Changes to an antibody Fv modeled against the toxin RelE

The target is the bacterial addiction module toxin RelE (its residues carry no prefix): MKPTRRHKQFKKHFKIRIVPNKKLILQFQECLILFKAGHRGYLLNDHALTGKLAGKRAFSVAGNIRVVYEETEDVITFLDIGSHNQVYR

The starting Fv (heavy chain H: and light chain L:, each numbered sequentially): VH: EVQLVESGGGVVQPGGSLRLSCAASGFTISGSYMHWVRQAPGKGLEWVSVISGVDGSTYYADSVKGRFSISRDDSKNSLYLQMNSLRTEDTALYYCAKEKIDFDDETEKYDSEIDVWGQGTTVTVSS VL: QSVLTQPPSASGTPGQRVTISCSGSSSNIGSYSVNWYQQLPGTAPKLLIYSNNKRPSGVPDRFSGSKSGTSASLAISGLQSEDEADYYCAALENIFTWVFGGGTKLTVL

The predicted pose of the binder on its target:
Amino acid sequence: MKPTRRHKQFKKHFKIRIVPNKKLILQFQECLILFKAGHRGYLLNDHALTGKLAGKRAFSVAGNIRVVYEETEDVITFLDIGSHNQVYR
Amino acid sequence: EVQLVESGGGVVQPGGSLRLSCAASGFTISGSYMHWVRQAPGKGLEWVSVISGVDGSTYYADSVKGRFSISRDDSKNSLYLQMNSLRTEDTALYYCAKEKIDFDDETEKYDSEIDVWGQGTTVTVSS
Amino acid sequence: QSVLTQPPSASGTPGQRVTISCSGSSSNIGSYSVNWYQQLPGTAPKLLIYSNNKRPSGVPDRFSGSKSGTSASLAISGLQSEDEADYYCAALENIFTWVFGGGTKLTVL
């Protein structure tokens, strides 16, 4: 699988938005397993973004929680995580 | 400084009810996992219950499930334990406690510990 | 009955090294970190070791912890009279709930 990295913003927002909620930690870990195994599609609602975020992608962790990432030939970089309003604004 | 102060302990008969309170200062309980842990006289520590500061989810030890109810009031920064159908084996010193979540963002390992304890409030259930 | 098993007592003389064991299962110690608490007579428990082997600020380095498989150990080197206390191991049973050992009464002779 292509290596993954975490942007500074992702790490900051993960600590603030996800880590305090044990259910979200579990859901992220489950989604990350699926994502790294290549199971993107509708299971994760993985999709390309438009507008200001064109060239980036997102997948779902829980109902309204998304991971925004970019993918190059060599690496996947997780850019942000949070609610729909927090990451798409 | 983080502090937890329990109150509401007392003497009750079997089958009675009691409500414990825990006032928190130095942090906000609305972002924390908060616990009750008890210690019967001369005995060890027994975990009782937890409430999530984020979504309000609650979990209980089997020994108290159905009889005890944990709750919080974010506006008062306070934790509560409603104890119903009390039994003599519920006699204990009841501690309020705070959990600290540790997360290593490089390895993505989740870890945690109960890091802050109150002084406890005594509940005695006797005829 | 505690889910985590500790010896009910331990003893040593000043300057000795004492170890206290803690035995659990795959669902707790096998899956989650072990924490240790010191309870001095008449006081609330105090966090002594977290994340298996880390010390909070203010805990002397003569206290150490380790974990192997489903077992953990607390070691106290250079034993002192003020170390006389009850010691408890603890771990998550699942991500939400906790279990404690039955406690070990340490006597300094």

All structures here are computed, and every effect on binding is a prediction drawn from them, not a measurement.

H:D55R is evaluated against the starting design, the first reference, and the predicted call is strongly unfavorable. H:Asp55 in CDR-H2 forms a salt bridge with Lys23. Arginine puts a positive charge beside that lysine, so repulsion is a plausible cause, but the mutant has no reliable pose in which to check this.

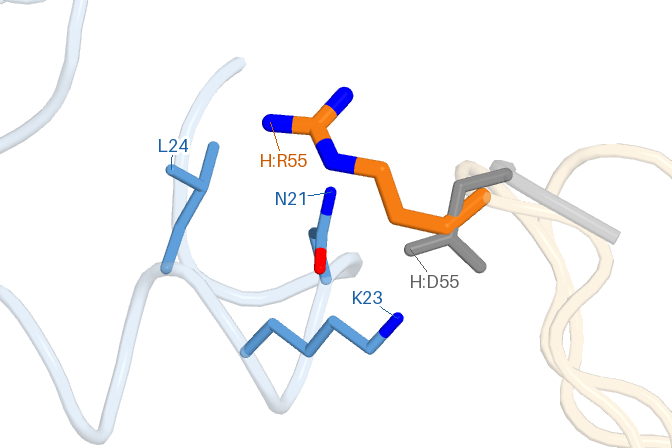
H:D55R laid onto the reference pose near Asn21, Lys23 and Leu24, with the old side chain gray, the new one orange and target residues blue. In every panel, a dashed line is a polar contact in that particular model; some don't hold up in repeat predictions, and the text doesn't count them.

The combined effect of H:Y110W and L:L92F on predicted binding is about neutral. H:Tyr110 in CDR-H3 hydrogen-bonds to Lys22 and packs against Lys22 and Ile25. Tryptophan keeps the packing, extends it to Leu26 and hydrogen-bonds to Gln29 instead. Position L:92 in CDR-L3 only grazes Lys22 with either side chain, while L:Ile95 stops packing on that lysine. The gains and losses may cancel, and neither change is kept.

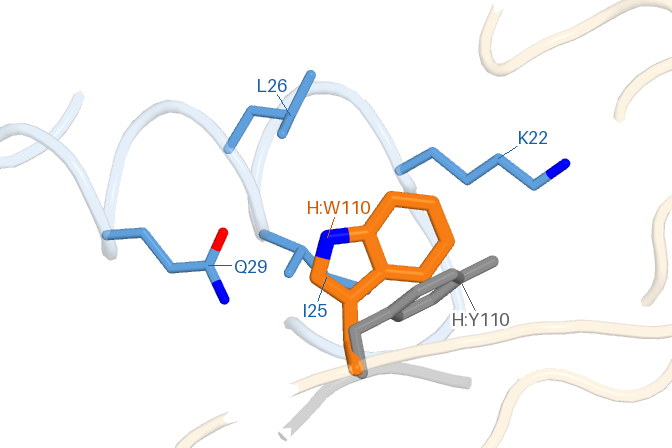
H:Y110W with Lys22, Ile25, Leu26 and Gln29.

H:Y33R is predicted to make the Fv far less potent at binding than the reference. H:Tyr33 in CDR-H1 lies against Lys22 and hydrogen-bonds to its backbone. The mutant cannot be placed with confidence, so its contacts are unknown. A positive side chain next to Lys22 and Lys23 is probably a poor match.

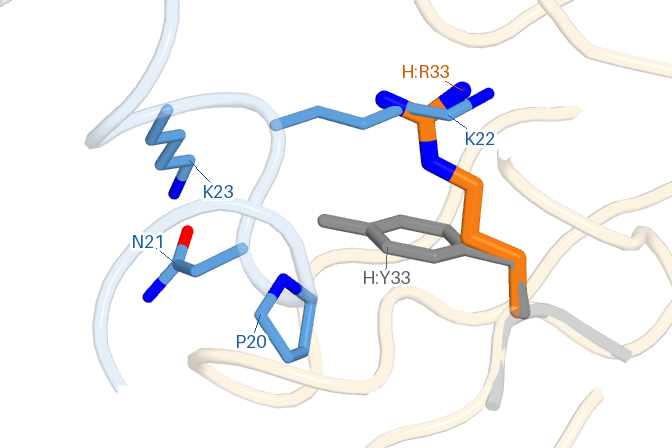
H:Y33R overlaid on the reference pose beside Pro20, Asn21, Lys22 and Lys23.

For H:E108V, the computed outcome is essentially flat for binding. H:Glu108 in CDR-H3 forms a salt bridge with Arg6, on a target strand. Valine gives this up, but packs against Phe28 and Leu32 and hydrogen-bonds to Gln29 through its backbone. Nonpolar contact seems to compensate for the lost charge pair, and the reference stays as it is.

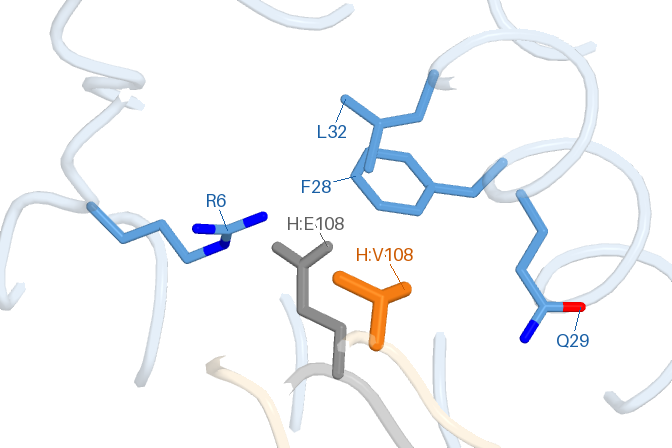
H:E108V with Arg6, Phe28, Gln29 and Leu32.

When H:Y110M is applied, modeled binding strengthens. Methionine drops the tyrosine's hydrogen bond and packing with Lys22 but stays against Ile25. Elsewhere in CDR-H3, H:Asp105 gains a salt bridge with Arg6 and the H:Glu108 backbone bonds to Gln29, while H:Phe103 leaves Val19. A slimmer, flexible side chain may let the loop settle better along the helix. This mutant becomes the reference.

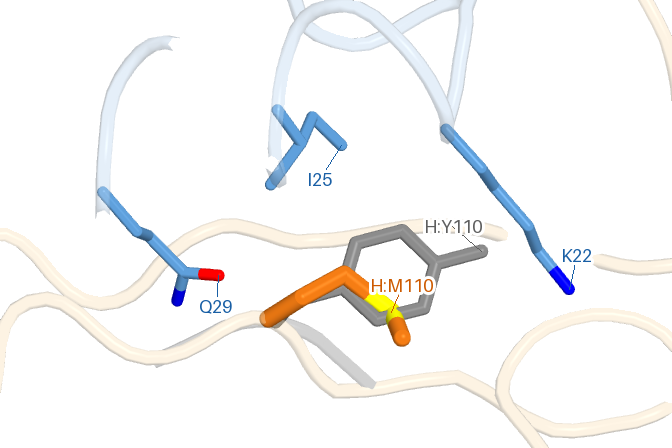
H:Y110M with Lys22, Ile25 and Gln29.

H:E108D and H:S112D are evaluated together, and the predicted call is favorable. The shorter acid at H:108 keeps the salt bridges to Arg6 and Lys36 and the packing on Leu32 that glutamate makes in the reference, but loses the backbone bond to Gln29. H:Ser112, also in CDR-H3, hardly reaches Lys22, whereas aspartate forms a salt bridge with it. H:Phe103 shifts from Ile25 to Leu32, H:Lys109 meets Gln29, and H:Asp55 and H:Ser57 release Lys23. The added charge pair could explain the gain, but neither change is tested alone. Both enter the reference.

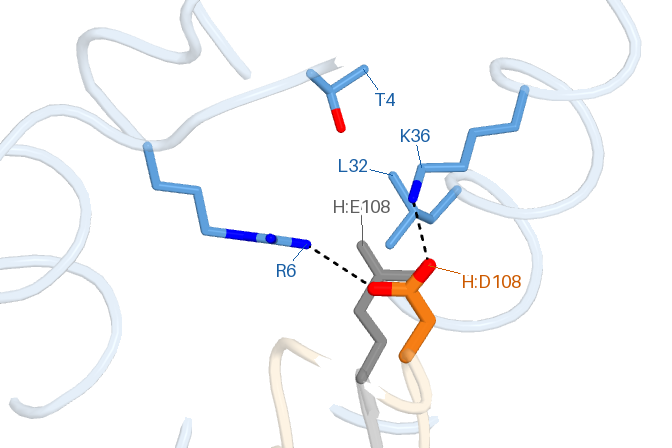
H:E108D with Thr4, Arg6, Leu32 and Lys36.

The predicted effect of H:F103Y on binding is detrimental. H:Phe103 in CDR-H3 sits among Phe14, Phe28, Gln29 and Leu32, a largely nonpolar helical surface. Tyrosine retains Phe14 and Gln29 and touches Ile25, but loses Phe28 and Leu32. CDR-H2 regains Lys23, while the salt bridges from H:Asp105 to Arg6 and from H:Asp108 to Lys36 break. The polar hydroxyl may be hard to bury here, displacing the loop.

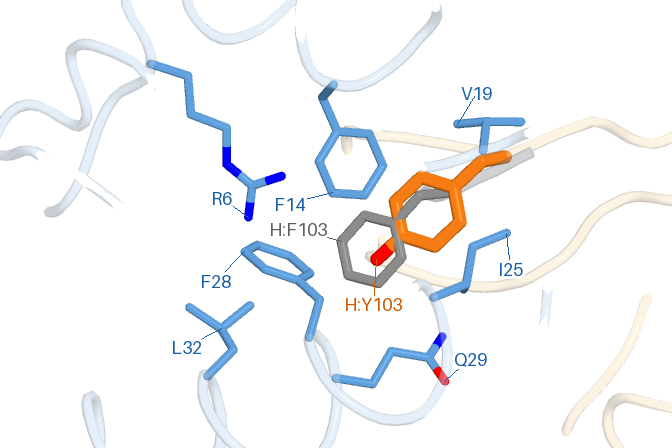
H:F103Y among Arg6, Phe14, Val19, Ile25, Phe28, Gln29 and Leu32.

H:K109V is expected to leave the Fv a weaker binder than the reference. H:Lys109 in CDR-H3 rests against Gln29, which the short, branched valine scarcely reaches. H:Asp105 switches its salt bridge from Arg6 to Lys11, H:Phe103 trades Leu32 for Ile25, and H:Met110 loses Leu26. The lysine may help hold the loop in position as well as contacting the target.

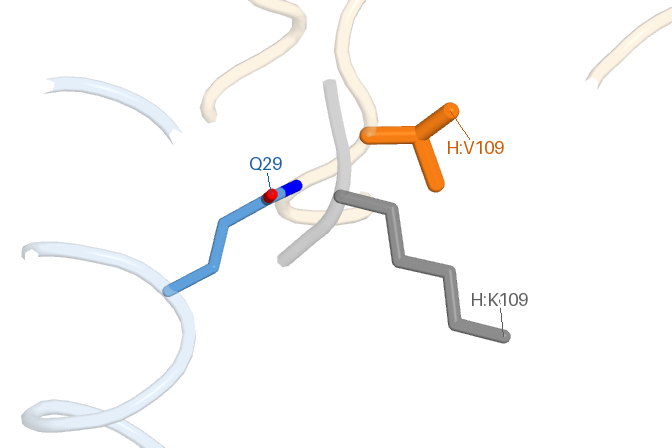
H:K109V beside Gln29.

For H:D105P, the computed outcome is negative for binding. H:Asp105 in CDR-H3 both packs on Arg6 and pairs with its charge, while proline touches only Lys11. H:Phe103 also loses Gln29 and Leu32, and H:Val54 loses Asn21. Proline removes the salt bridge with little in return, and its ring may constrain the loop backbone.

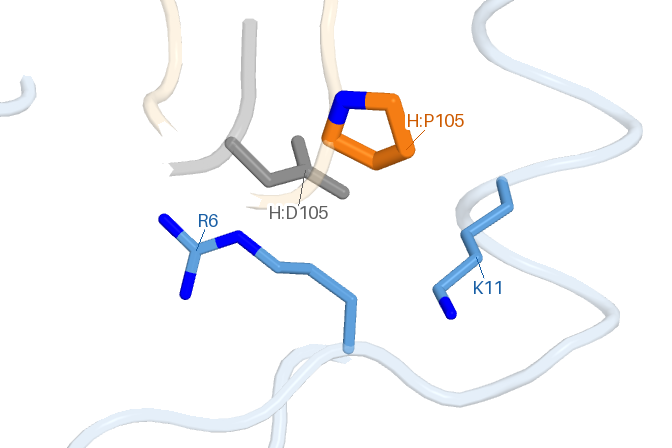
H:D105P with Arg6 and Lys11.

When H:D105Q and H:K109L are applied together, predicted binding weakens. Glutamine replaces the Arg6 salt bridge with a hydrogen bond from its own backbone, bonds to the Lys11 backbone, and packs on Lys11 and Phe14. Leucine at H:109 gives up Gln29 and finds no stable partner. Although CDR-H2 recovers Lys23, H:Phe103 loses Phe28 and Leu32, and H:Asp108 loses Leu32. That lost packing may outweigh the new polar contacts, but the cost cannot be assigned to either change.

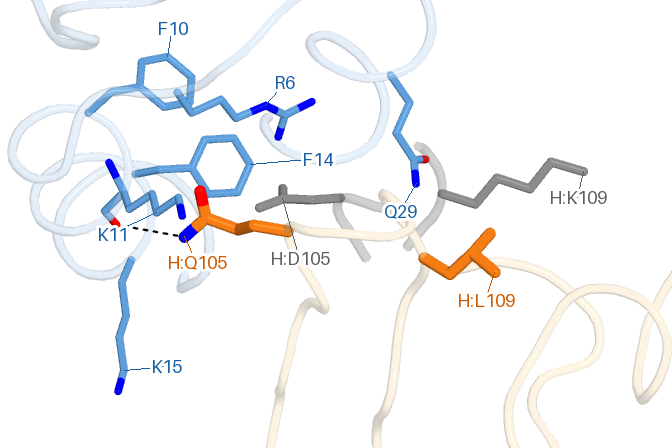
H:D105Q and H:K109L with Arg6, Phe10, Lys11, Phe14, Lys15 and Gln29.

H:D108Y is evaluated for its effect on binding, and the predicted call is strongly unfavorable. Tyrosine keeps the aspartate's contact with Leu32, hydrogen-bonds to Arg6, and packs on Arg6, Phe14 and Phe28. However, the salt bridges to Arg6 and Lys36 are gone, H:Phe103 loses Gln29 and Leu32, and H:Met110 loses Leu26. Since the small, uncharged valine is tolerated here in the starting design, charge loss may not be the whole cause. The ring probably competes with H:Phe103 for the same surface.

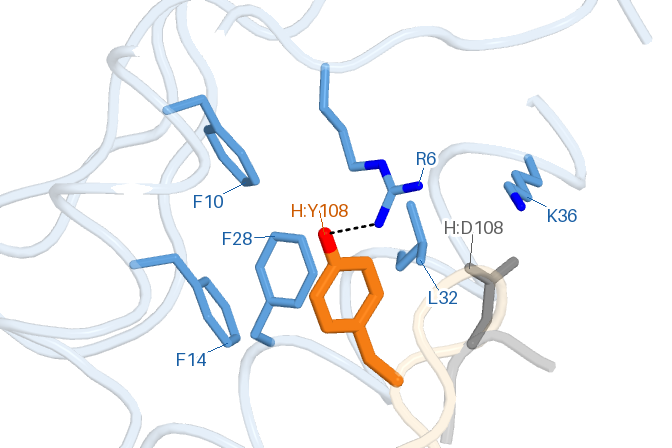
H:D108Y with Arg6, Phe10, Phe14, Phe28, Leu32 and Lys36.

The joint effect of H:V54Y and H:D105I on modeled binding is severely detrimental. In CDR-H2, tyrosine contacts the loop residues Pro20 and Asn21, just as valine does. Isoleucine at H:105 exchanges the Arg6 salt bridge for a backbone hydrogen bond and packs on Arg6, Phe10, Lys11 and Phe14. Its neighbors lose their hold on Leu32, Gln29 and Leu26. These contacts do not explain so large a drop, and either change could be responsible.

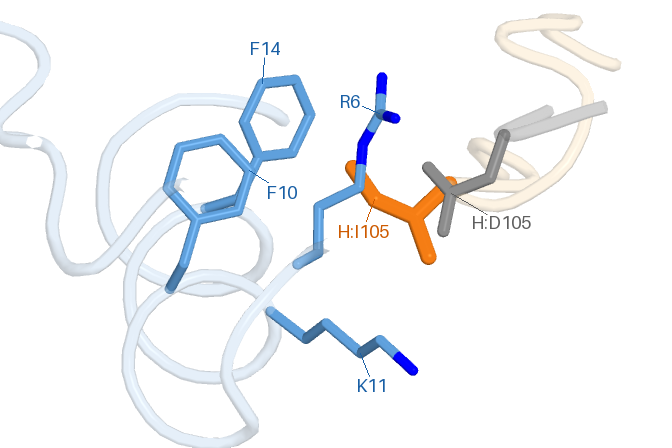
H:D105I with Arg6, Phe10, Lys11 and Phe14.

H:Y33A is predicted to leave the Fv about as potent at binding as the reference. By now H:Tyr33 only packs against Lys22. Alanine makes no lasting contact, and H:Phe103 loses Leu32. The ring appears dispensable in this background, which suggests that the earlier arginine hurts through what it adds. The tyrosine stays.

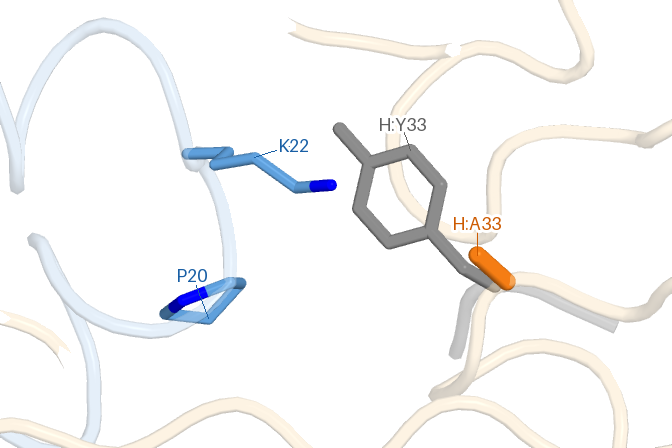
H:Y33A near Pro20 and Lys22.

For H:G31D, the computed outcome is roughly flat for binding. H:Gly31 in CDR-H1 just brushes Pro20, and aspartate has no consistent contact with the target. An extra negative charge seems to offer little without a basic partner in reach, and the change is not kept.

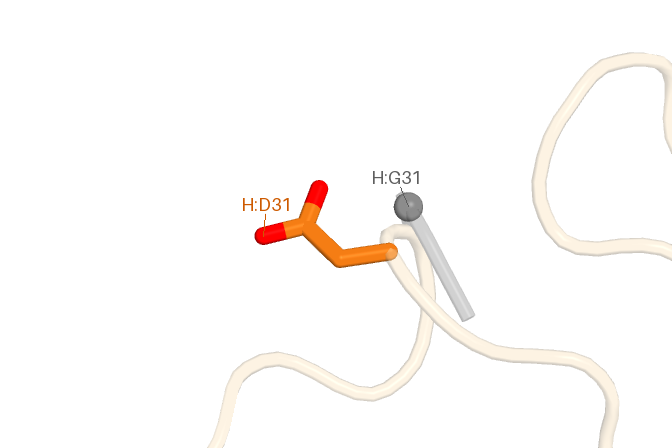
H:G31D, with no target residue close enough to be drawn.

When H:F103R is applied, predicted binding weakens sharply. The phenylalanine's packing on Phe14, Phe28, Gln29 and Leu32 disappears, and the Fv adopts a different pose in which the arginine only skims Arg5. Together with the tyrosine mutant, this suggests that the site needs a nonpolar side chain and tolerates a charge even less than a hydroxyl.

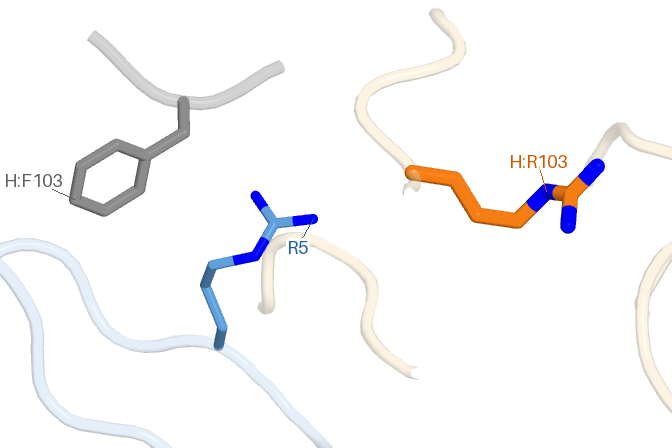
H:F103R near Arg5, with the reference Fv laid onto the new pose.

H:D105Y is evaluated against the reference, and the predicted call is about neutral. Tyrosine loses the salt bridge but still packs on Arg6, adds Lys11 and Phe14, and hydrogen-bonds to the Lys11 backbone. H:Asp55 regains Lys23, while H:Phe103 trades Leu32 for Ile25, H:Lys109 loses Gln29 and H:Met110 loses Leu26. The aromatic contact seems only to offset these losses, so the reference is unchanged.

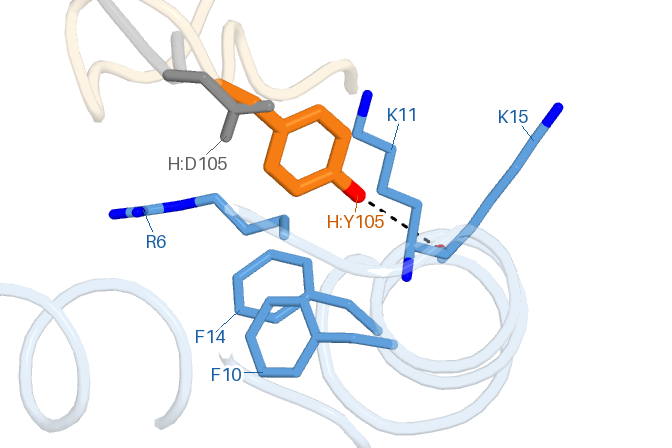
H:D105Y with Arg6, Phe10, Lys11, Phe14 and Lys15.

The predicted effect of H:D105W on binding is favorable. Tryptophan also gives up the salt bridge and keeps the packing on Arg6, but its larger ring system reaches Phe10, Phe14, Phe28 and Leu32. H:Asp108 loses its own bridge to Arg6. Unlike the other replacements at H:105, tryptophan extends to Phe28 and Leu32 and leaves the packing of H:Phe103 intact, which probably more than repays the lost charge pairs. The change is carried forward.

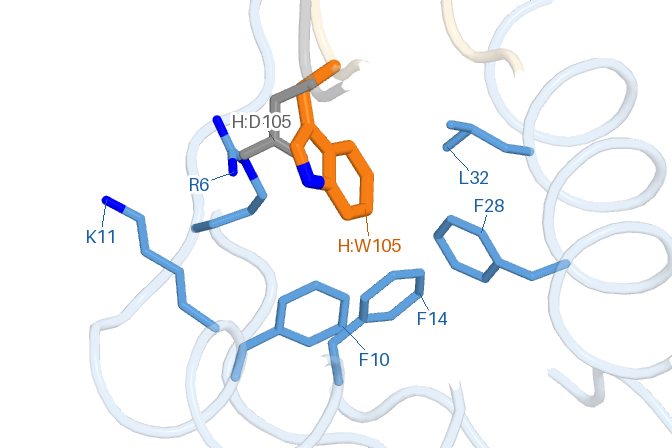
H:D105W among Arg6, Phe10, Lys11, Phe14, Phe28 and Leu32.

The best design overall carries H:D105W, H:E108D, H:Y110M and H:S112D, all in CDR-H3. It is predicted to bind far better than the starting Fv, with a confidently modeled interface.

Its sequence is: VH: EVQLVESGGGVVQPGGSLRLSCAASGFTISGSYMHWVRQAPGKGLEWVSVISGVDGSTYYADSVKGRFSISRDDSKNSLYLQMNSLRTEDTALYYCAKEKIDFDWETDKMDDEIDVWGQGTTVTVSS VL: QSVLTQPPSASGTPGQRVTISCSGSSSNIGSYSVNWYQQLPGTAPKLLIYSNNKRPSGVPDRFSGSKSGTSASLAISGLQSEDEADYYCAALENIFTWVFGGGTKLTVL

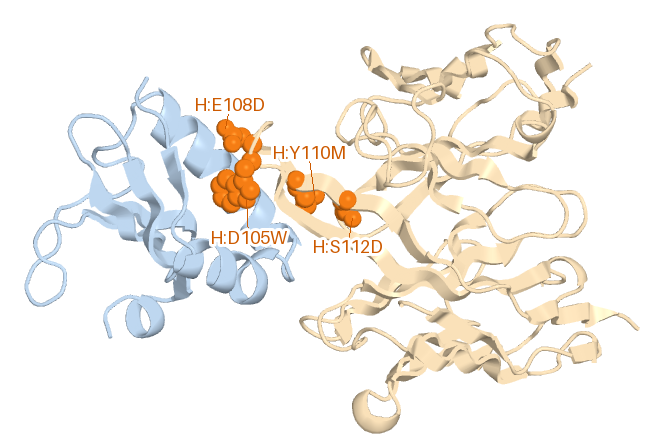
The whole final complex, with the target pale blue, the Fv pale orange and the side chains that differ from the start as orange spheres.

Against RelE, the predictions favor a CDR-H3 that covers the nonpolar helical surface of Phe10, Phe14, Ile25, Leu26, Phe28 and Leu32. That means phenylalanine at H:103, tryptophan at H:105 and a flexible methionine at H:110, with lysine at H:109 resting on Gln29. They also favor acids facing the nearby lysines: H:Asp108 at Lys36, and H:Glu99 and H:Asp112 at Lys22, though the two aspartates are only introduced together. L:Ile95 and L:Phe96 add packing around Lys23 and Leu26, but are never varied. Salt bridges to Arg6 and Lys23 appear expendable, as does the ring at H:33.

The predictions disfavor arginine at H:33 or H:55, a hydroxyl or positive charge at H:103, proline at H:105, tyrosine at H:108 and valine at H:109. New contacts at one position tend not to help when they come at the expense of the packing around H:Phe103.